The target is a DUF1830 domain-containing protein from Acaryochloris: MSSASTGVLDRCPDITELPEKVRCCYVNEMQRTQIIRIVNIPHDFLERTVLPGDHLVFETYPDAELEVHTYEMASATLTAKIICDRLAIPTVSETTRMCALYKELNGG

The starting binder is a nanobody, numbered sequentially along its chain: QVKLQQSGGGLVQPGGSLRLSCAASESVFGIISMGWYRQAPGNQRELVATITSRGYTAYADSVKGRFTISRDNAKNTVYLQMNNLEPGDTAVYYCNLAVIDDDDGLYNYWGQGTQVTVSS

Predicted complex (target, then binder):
Amino acid sequence: MSSASTGVLDRCPDITELPEKVRCCYVNEMQRTQIIRIVNIPHDFLERTVLPGDHLVFETYPDAELEVHTYEMASATLTAKIICDRLAIPTVSETTRMCALYKELNGG
Amino acid sequence: QVKLQQSGGGLVQPGGSLRLSCAASESVFGIISMGWYRQAPGNQRELVATITSRGYTAYADSVKGRFTISRDNAKNTVYLQMNNLEPGDTAVYYCNLAVIDDDDGLYNYWGQGTQVTVSS
């Protein structure tokens, strides 16, 4: 269902037309400060510091690469690259909420 | 107020198998990972296995190839299949649920623990 517009459709809109960003959480489980970067997505640059034991919630594309730079002494070095889909927080309730709104607007 | 109910465990001979289960008492929104940790006497609690909401798994090196984490897609239940058990696997096993709430707070919920003993 690529259209919400017609006929006998009681079904939810085709969600493939929605924005593809996902809400993500990164947790710094090390005893050292880290710098988190996303540089492989045009117009969606991210750079943040994450203290030991802390977390960061952010939105990005599932195929973005999160670089993890970990401080050792005076400098930070790249210690991991993580595909952000691995960090995604569930969005199923947003899809469910859209379906409920669709049903209300169309009489169920 | 989420409570995690663990089951499984017990005494087993080396080379044996056990399956641990952990079920949340209610539906929980915002789960980013579920996992298993273990603690032997005199040691710190250590990670055994995790599975993310998208199904990505990670394992401690000491259990790779022997343990398998899985989840029931509909039920907020996580399982740990433990094969080819060794005396070094003896510990209390705890399940964990990591949750991000609407205010981006991270919360961890822990089960009560299940003893696994591997002895010949």

All structures and effects here are computed rather than measured, each effect coming from a comparison of how predicted interfaces score.

## Variant 1: F29Y, R54K, D104E

With F29Y, R54K and D104E, the nanobody scores far below the starting design, which is retained. Originally, binder Arg54 in CDR2 and Asp104 in CDR3 form salt bridges with target Asp85 and Arg23, respectively, while Phe29 in CDR1 grazes target Pro90. Both charges are preserved, so side-chain geometry may matter, but the variant cannot be placed reliably and no single substitution can be blamed.

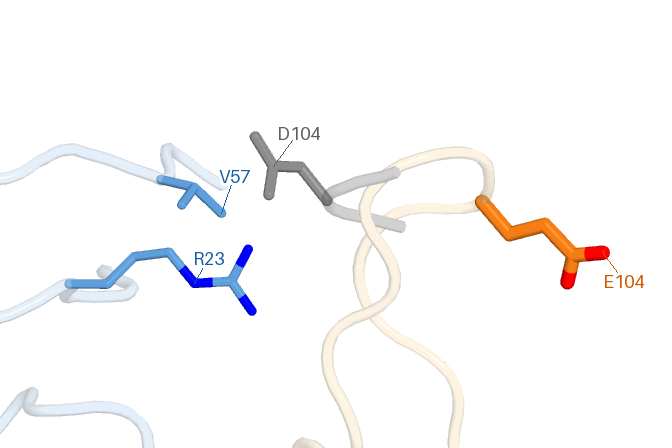
D104E, overlaid on the earlier pose, with the old side chain in gray, the new one in orange and target Arg23 and Val57 in blue. These views use one predicted model apiece and draw its polar contacts as dashes; only those that persist from model to model count as bonds in the text.

## Variant 2: A58N, I100V

A58N and I100V together improve the modelled interface and are carried forward. In CDR3, Ile100 lies against target Cys25, Val57 and Ile89, and the smaller valine keeps this hydrophobic packing except at Val57. Position 58 in CDR2 has no consistent partner before or after, so the contacts do not explain the gain.

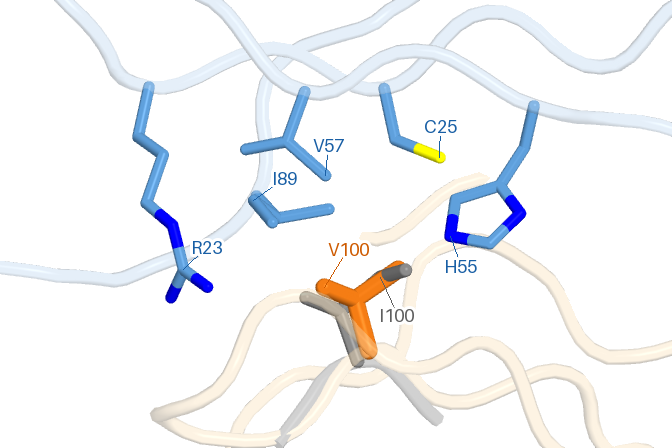
I100V among target Arg23, Cys25, His55, Val57 and Ile89.

## Variant 3: D101S, D104K, L106E

The CDR3 substitutions D101S, D104K and L106E are expected to hurt greatly and are discarded. In the best design so far, binder Asp101 hydrogen-bonds through its backbone to target Arg23, Asp104 pairs with the same arginine, and Leu106 covers target Val27 and His55. The variant has no dependable pose. Plausibly, lysine repels the arginine and glutamate is poorly suited to a partly nonpolar surface.

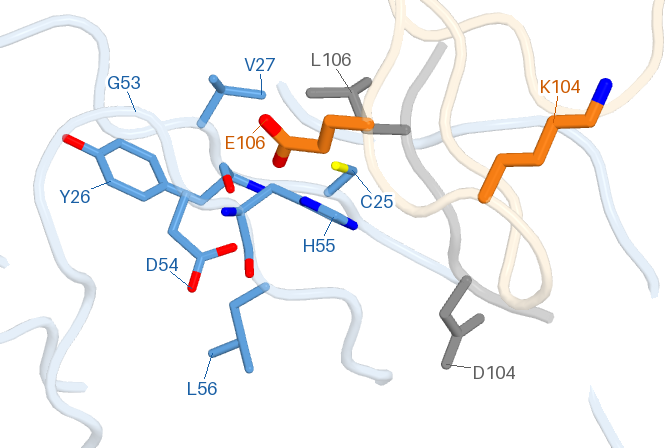
L106E and D104K, overlaid on the earlier pose, near target Cys25, Val27, Asp54 and His55.

## Variant 4: G30E, I31L, L106N

Combining G30E, I31L and L106N makes the modelled interaction much weaker, and none is kept. Binder Gly30 and Ile31 in CDR1 only skim target Ile89 and Pro90, whereas Leu106 rests on target Val27 and His55. A polar asparagine may lose that packing, but the variant's placement is uncertain and the CDR1 changes could also be responsible.

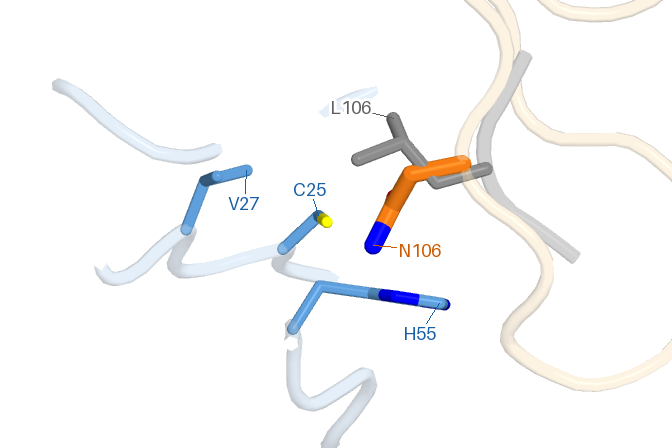
L106N, overlaid on the earlier pose, beside target Cys25, Val27 and His55.

## Variant 5: G105S

G105S scores about level with the best design so far and is not adopted. Glycine and serine at this CDR3 position both make only marginal contact with target His55. The neighbouring binder Leu106 loses its backbone hydrogen bond to that histidine, apparently at little cost.

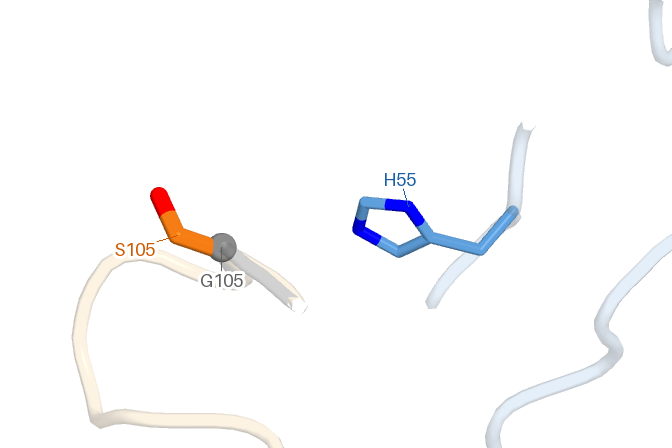
G105S next to target His55.

## Variant 6: S53F

The S53F variant is predicted to bind better and becomes the best design so far. Ser53 in CDR2 hydrogen-bonds to the backbone of target Ala88 and contacts Pro90. Phenylalanine gives up the bond but spreads across target Ala88, Ile89 and Pro90, and binder Phe29 also settles onto the proline. Covering this nonpolar loop seems to be worth more than the lost hydrogen bond.

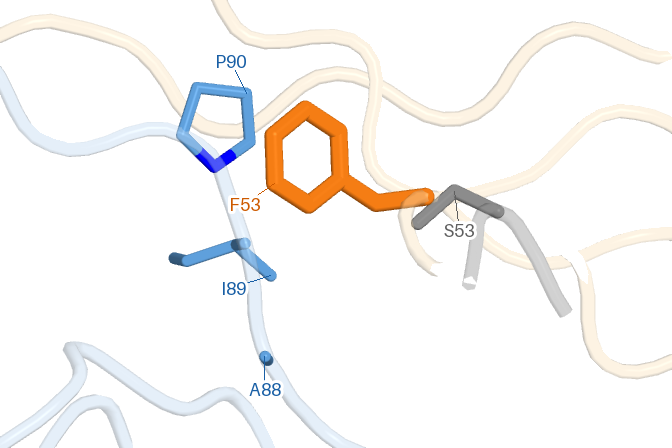
S53F against target Ala88, Ile89 and Pro90.

## Variant 7: F53W, Y56D

The modelled interface deteriorates with F53W and Y56D, so both are dropped. In a shifted pose, Trp53 retains only target Pro90 from the loop that phenylalanine covers. Binder Tyr56, which hydrogen-bonds to target Asp85 and lies against it and Arg86, gives way to an aspartate that forms a salt bridge with Arg86. The new charge pair may not repay the lost packing, although the two substitutions are not separated.

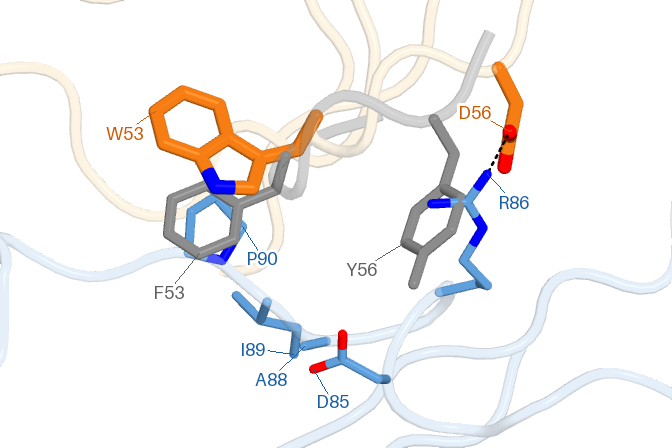
F53W and Y56D with target Asp85, Arg86, Ala88, Ile89 and Pro90.

## Variant 8: I32V, R54F, G105E

Together, I32V, R54F and G105E score below the best design so far, which stands. Val32 in CDR1 keeps the isoleucine's contacts with target Cys25 and Ile89. Binder Phe54 forfeits the salt bridge to target Asp85 and sits on Ala88 and Ile89, which binder Phe53 vacates. Binder Glu105 remains at the fringe of target His55, and binder Tyr37 gains a hydrogen bond to target Glu29. These mixed changes identify no single cause.

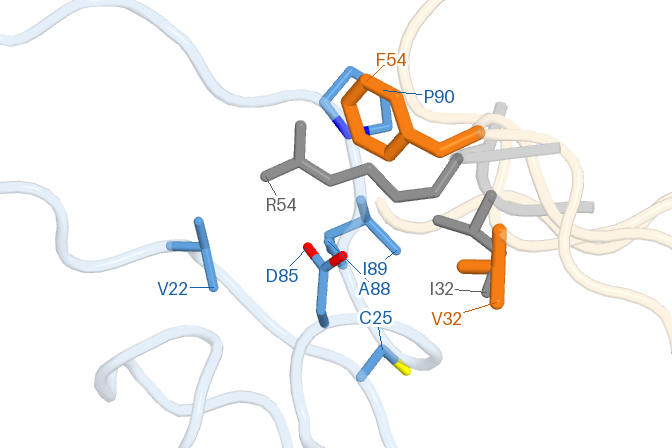
R54F and I32V with target Cys25, Asp85, Ala88, Ile89 and Pro90.

## Variant 9: G30A

G30A alone weakens the modelled interaction and is set aside. Either residue at this CDR1 position merely brushes target Pro90, but with alanine the adjacent binder Phe29 no longer packs against the proline. Glycine may allow a loop conformation that even a methyl group disfavors.

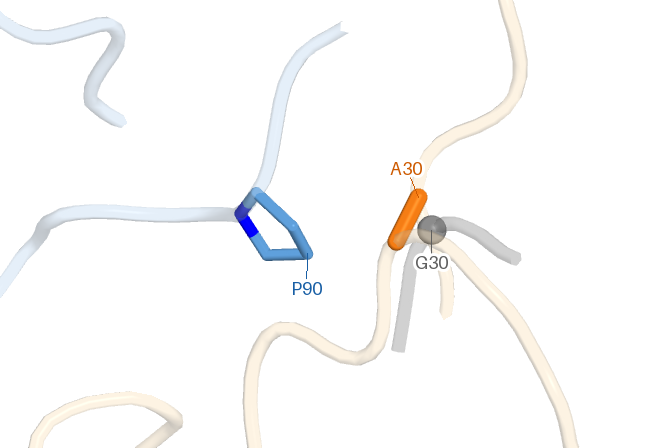
G30A near target Pro90.

## Variant 10: I32V, R54F, N108H

With I32V, R54F and N108H, the nanobody is predicted to bind better, and all three are carried forward. The pose shifts, leaving binder Val32 on target Cys25 but off Ile89. Binder Phe54 exchanges the arginine's salt bridge for packing across target Arg86, Ala88 and Pro90 and a backbone hydrogen bond to Arg86. Binder Thr50 and Thr52 gain hydrogen bonds to target Glu29 and the Arg86 backbone, respectively, while binder Phe29 and Phe53 lose some packing.

Position 108 in CDR3 has no stable contact as either residue. This variant differs from variant 8 only in having N108H and lacking G105E, and either difference could account for the opposite outcome.

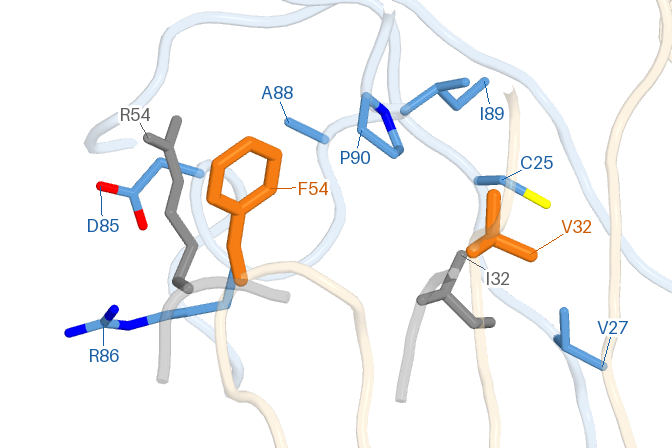
R54F and I32V with target Cys25, Asp85, Arg86, Ala88, Ile89 and Pro90.

## Variant 11: S27T

S27T is expected to help and joins the best design so far. Ser27 in CDR1 has no lasting contact, whereas threonine just reaches Thr95 in a target helix. Binder Val100 meanwhile loses its packing against target Cys25. Such small changes leave the improvement unexplained.

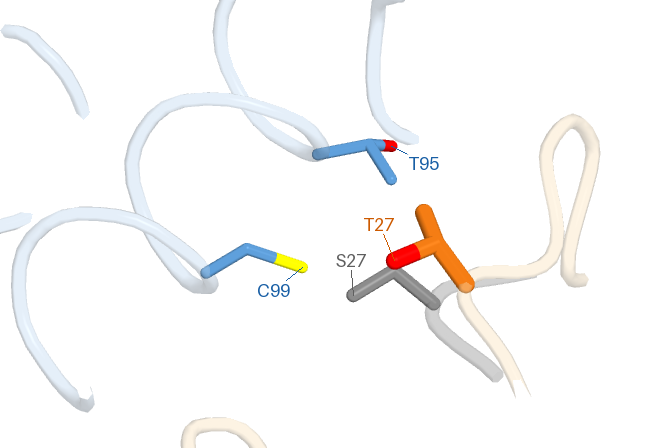
S27T near target Thr95 and Cys99, with the old binder overlaid on the new pose.

## Variant 12: D102N

D102N leaves the modelled interaction essentially unchanged, and the aspartate stays. Both side chains at this CDR3 position only graze target Arg23, which suggests that the negative charge contributes little despite the nearby arginine.

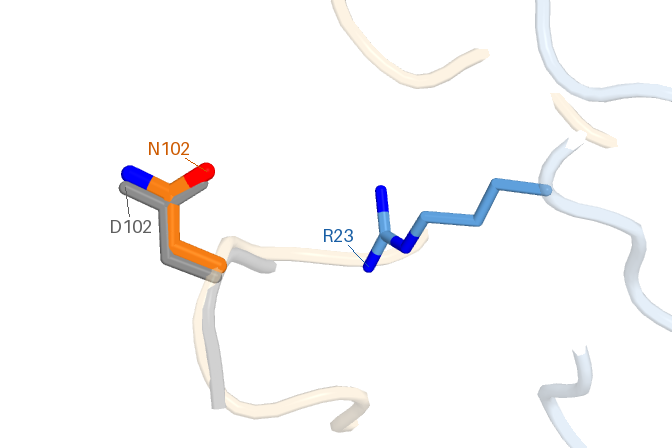
D102N beside target Arg23.

## Variant 13: F29L, N58G, L106M

The modelled interface deteriorates sharply with F29L, N58G and L106M, and none is retained. Binder Phe29 by now lies on target Val92 and Thr95, of which leucine keeps only Thr95. Binder Asn58 has acquired a hydrogen bond to target Glu29 that glycine does not make. The pose shifts, and binder Thr50 and Thr52 also lose their hydrogen bonds. Since binder Met106 still covers target Val27 and His55, the CDR1 and CDR2 losses are the likelier explanation.

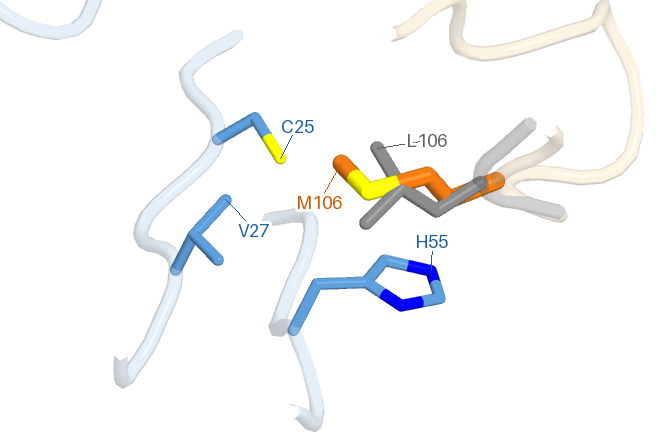
L106M with target Cys25, Val27 and His55.

## Variant 14: T50Y, Y56D

The variant carrying T50Y and Y56D in CDR2 is predicted to bind far worse and is rejected. Tyr50 still contacts target Glu29 but lacks the threonine's hydrogen bond. Asp56 again pairs with target Arg86, this time replacing tyrosine packing against target Ile82 and Leu87, and binder Thr52 loses its hydrogen bond. As in variant 7, a salt bridge seems a poor substitute for the aromatic ring, though neither variant isolates Y56D.

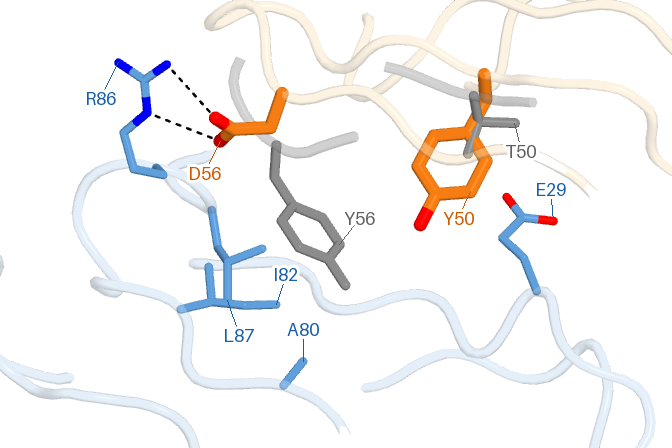
Y56D and T50Y with target Glu29, Ile82, Arg86 and Leu87.

## Variant 15: F29G, S33Y, L106W

F29G, S33Y and L106W together score far below the best design so far and are not kept. Glycine reduces the packing of binder Phe29 against target Val92 and Thr95 to glancing contacts. Binder Ser33 skims target Glu29, whereas Tyr33 finds no regular partner. Binder Trp106 adds target Cys25 to the leucine's contacts, and further packing appears elsewhere. These gains may fail to offset the missing phenyl ring, or the bulkier residues may fit poorly.

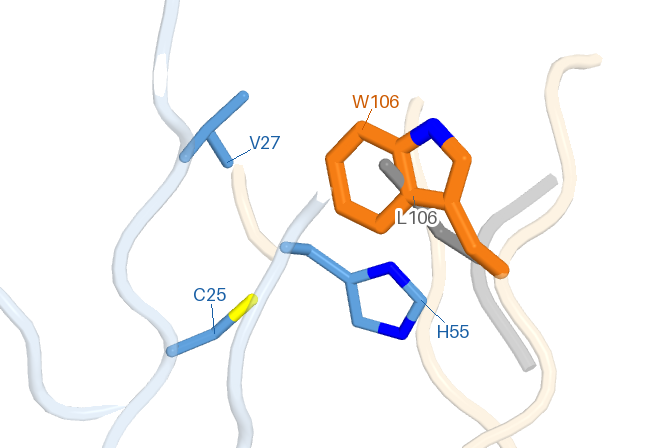
L106W against target Cys25, Val27 and His55.

## Variant 16: F54R

The reversion F54R is expected neither to help nor to hurt, so phenylalanine remains. Binder Phe54 contacts target Arg86, Ala88, Pro90 and Glu94, while arginine keeps the first two and forms salt bridges with target Asp85 and Glu94. The site appears to accept either aromatic packing or charge pairing, which cautions against crediting R54F alone for variant 10.

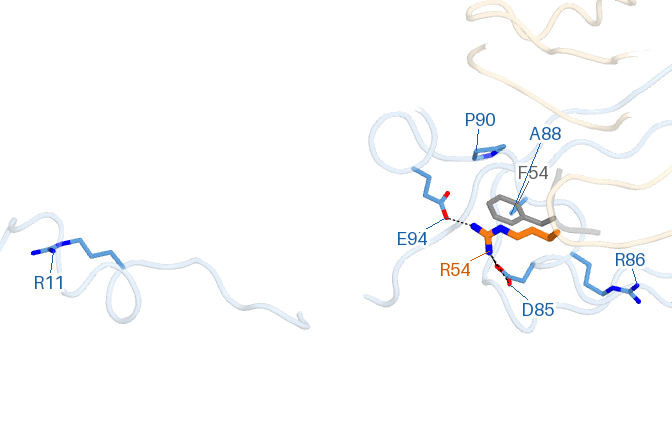
F54R among target Asp85, Arg86, Ala88, Pro90 and Glu94.

## Variant 17: G30F, F53V, D102Q

The modelled interaction gets much weaker with G30F, F53V and D102Q, and all are discarded. Binder Val53 keeps the contact with target Pro90, while positions 30 and 102 lose their faint contacts with target Ile89 and Arg23. Binder Phe29 also leaves target Thr95, and binder Asp101 loses its bond to Arg23. As with G30A, replacing the glycine coincides with lost Phe29 packing, suggesting a disturbed CDR1 loop without proving it.

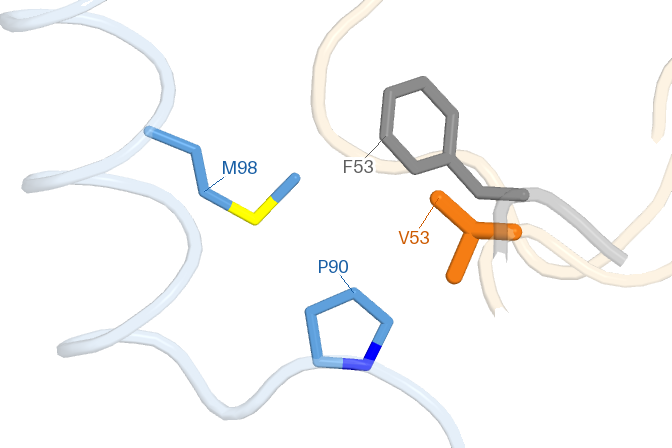
F53V near target Pro90 and Met98, with the old binder overlaid on the new pose.

## Variant 18: D101M

D101M is expected to hurt and is not adopted. The backbone hydrogen bond from binder Asp101 to target Arg23 disappears, and methionine scarcely reaches that residue. New contacts, including a hydrogen bond from binder Ser33 to target Glu29, do not compensate. Because the lost bond involves the main chain, aspartate may act indirectly by shaping CDR3.

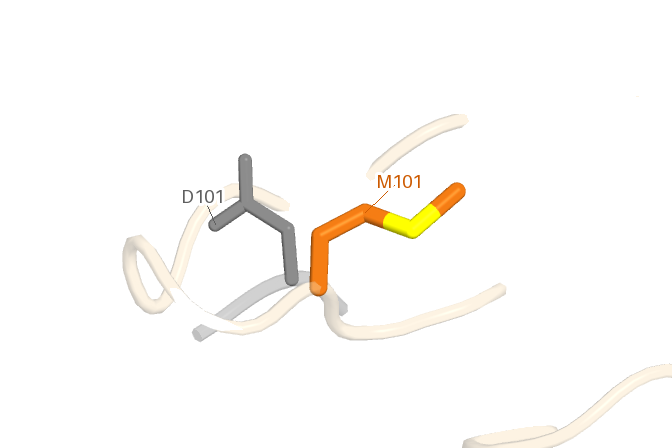
D101M, with no target residue close enough to be drawn.

## Variant 19: Y56R

With Y56R alone, the nanobody is predicted to bind far worse, and tyrosine is retained. Binder Tyr56 rests on target Ile82 and Leu87, whereas arginine keeps only Ile82. Binder Thr52 also loses its hydrogen bond, and binder Phe29 its packing against target Val92 and Thr95. A flexible, charged side chain probably suits this hydrophobic patch poorly, consistent with both Y56D variants.

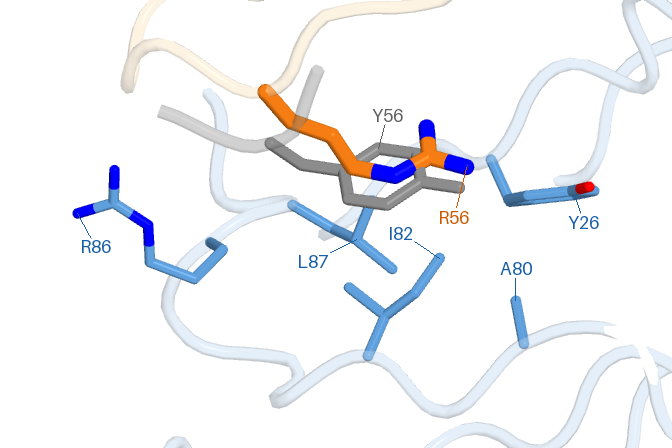
Y56R with target Ala80, Ile82, Arg86 and Leu87.

## What the predictions favor

The best design overall is variant 11, which carries S27T, I32V, S53F, R54F, A58N, I100V and N108H: QVKLQQSGGGLVQPGGSLRLSCAASETVFGIVSMGWYRQAPGNQRELVATITFFGYTNYADSVKGRFTISRDNAKNTVYLQMNNLEPGDTAVYYCNLAVVDDDDGLYHYWGQGTQVTVSS

It scores far above the starting design, and its interface is predicted with confidence.

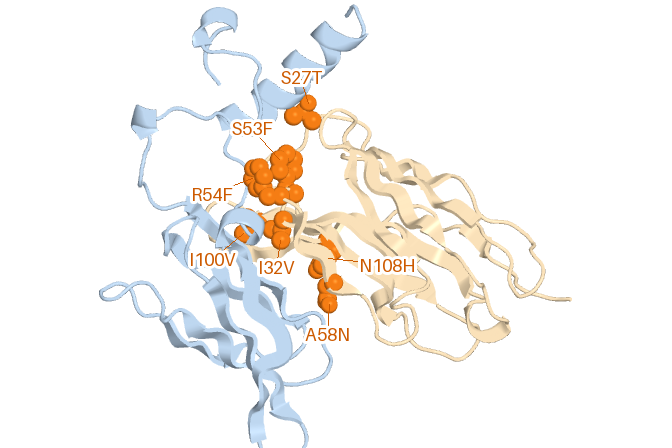
The final complex, with the target in pale blue, the binder in pale orange and side chains that differ from the start as orange spheres.

The predictions favor aromatic side chains over the target's nonpolar patches. Single substitutions support binder Phe53 on target Pro90 and binder Tyr56 on target Ile82 and Leu87. Binder Phe29, on target Val92 and Thr95, also appears important, although it is only ever changed in combination. Position 54 accepts phenylalanine or arginine. Aliphatic binder residues complete the packing, with Val32 on target Cys25, Val100 on target Ile89, and Leu106 on target Val27 and His55.

Short polar side chains supply the rest of the modelled interface. Binder Thr50 and Asn58 hydrogen-bond to target Glu29, and binder Thr52 to the backbone of target Arg86. Target Arg23 is held by the backbone of binder Asp101 and the charge of Asp104.

The predictions disfavor a charged residue at binder position 56, a side chain in place of Gly30, and methionine at 101. Less directly, they argue against shrinking Phe29, enlarging Thr50, replacing Asp104 or making position 106 polar. The favored binder keeps its aromatic packing and these polar contacts together, since new contacts elsewhere often fail to make up for losing them.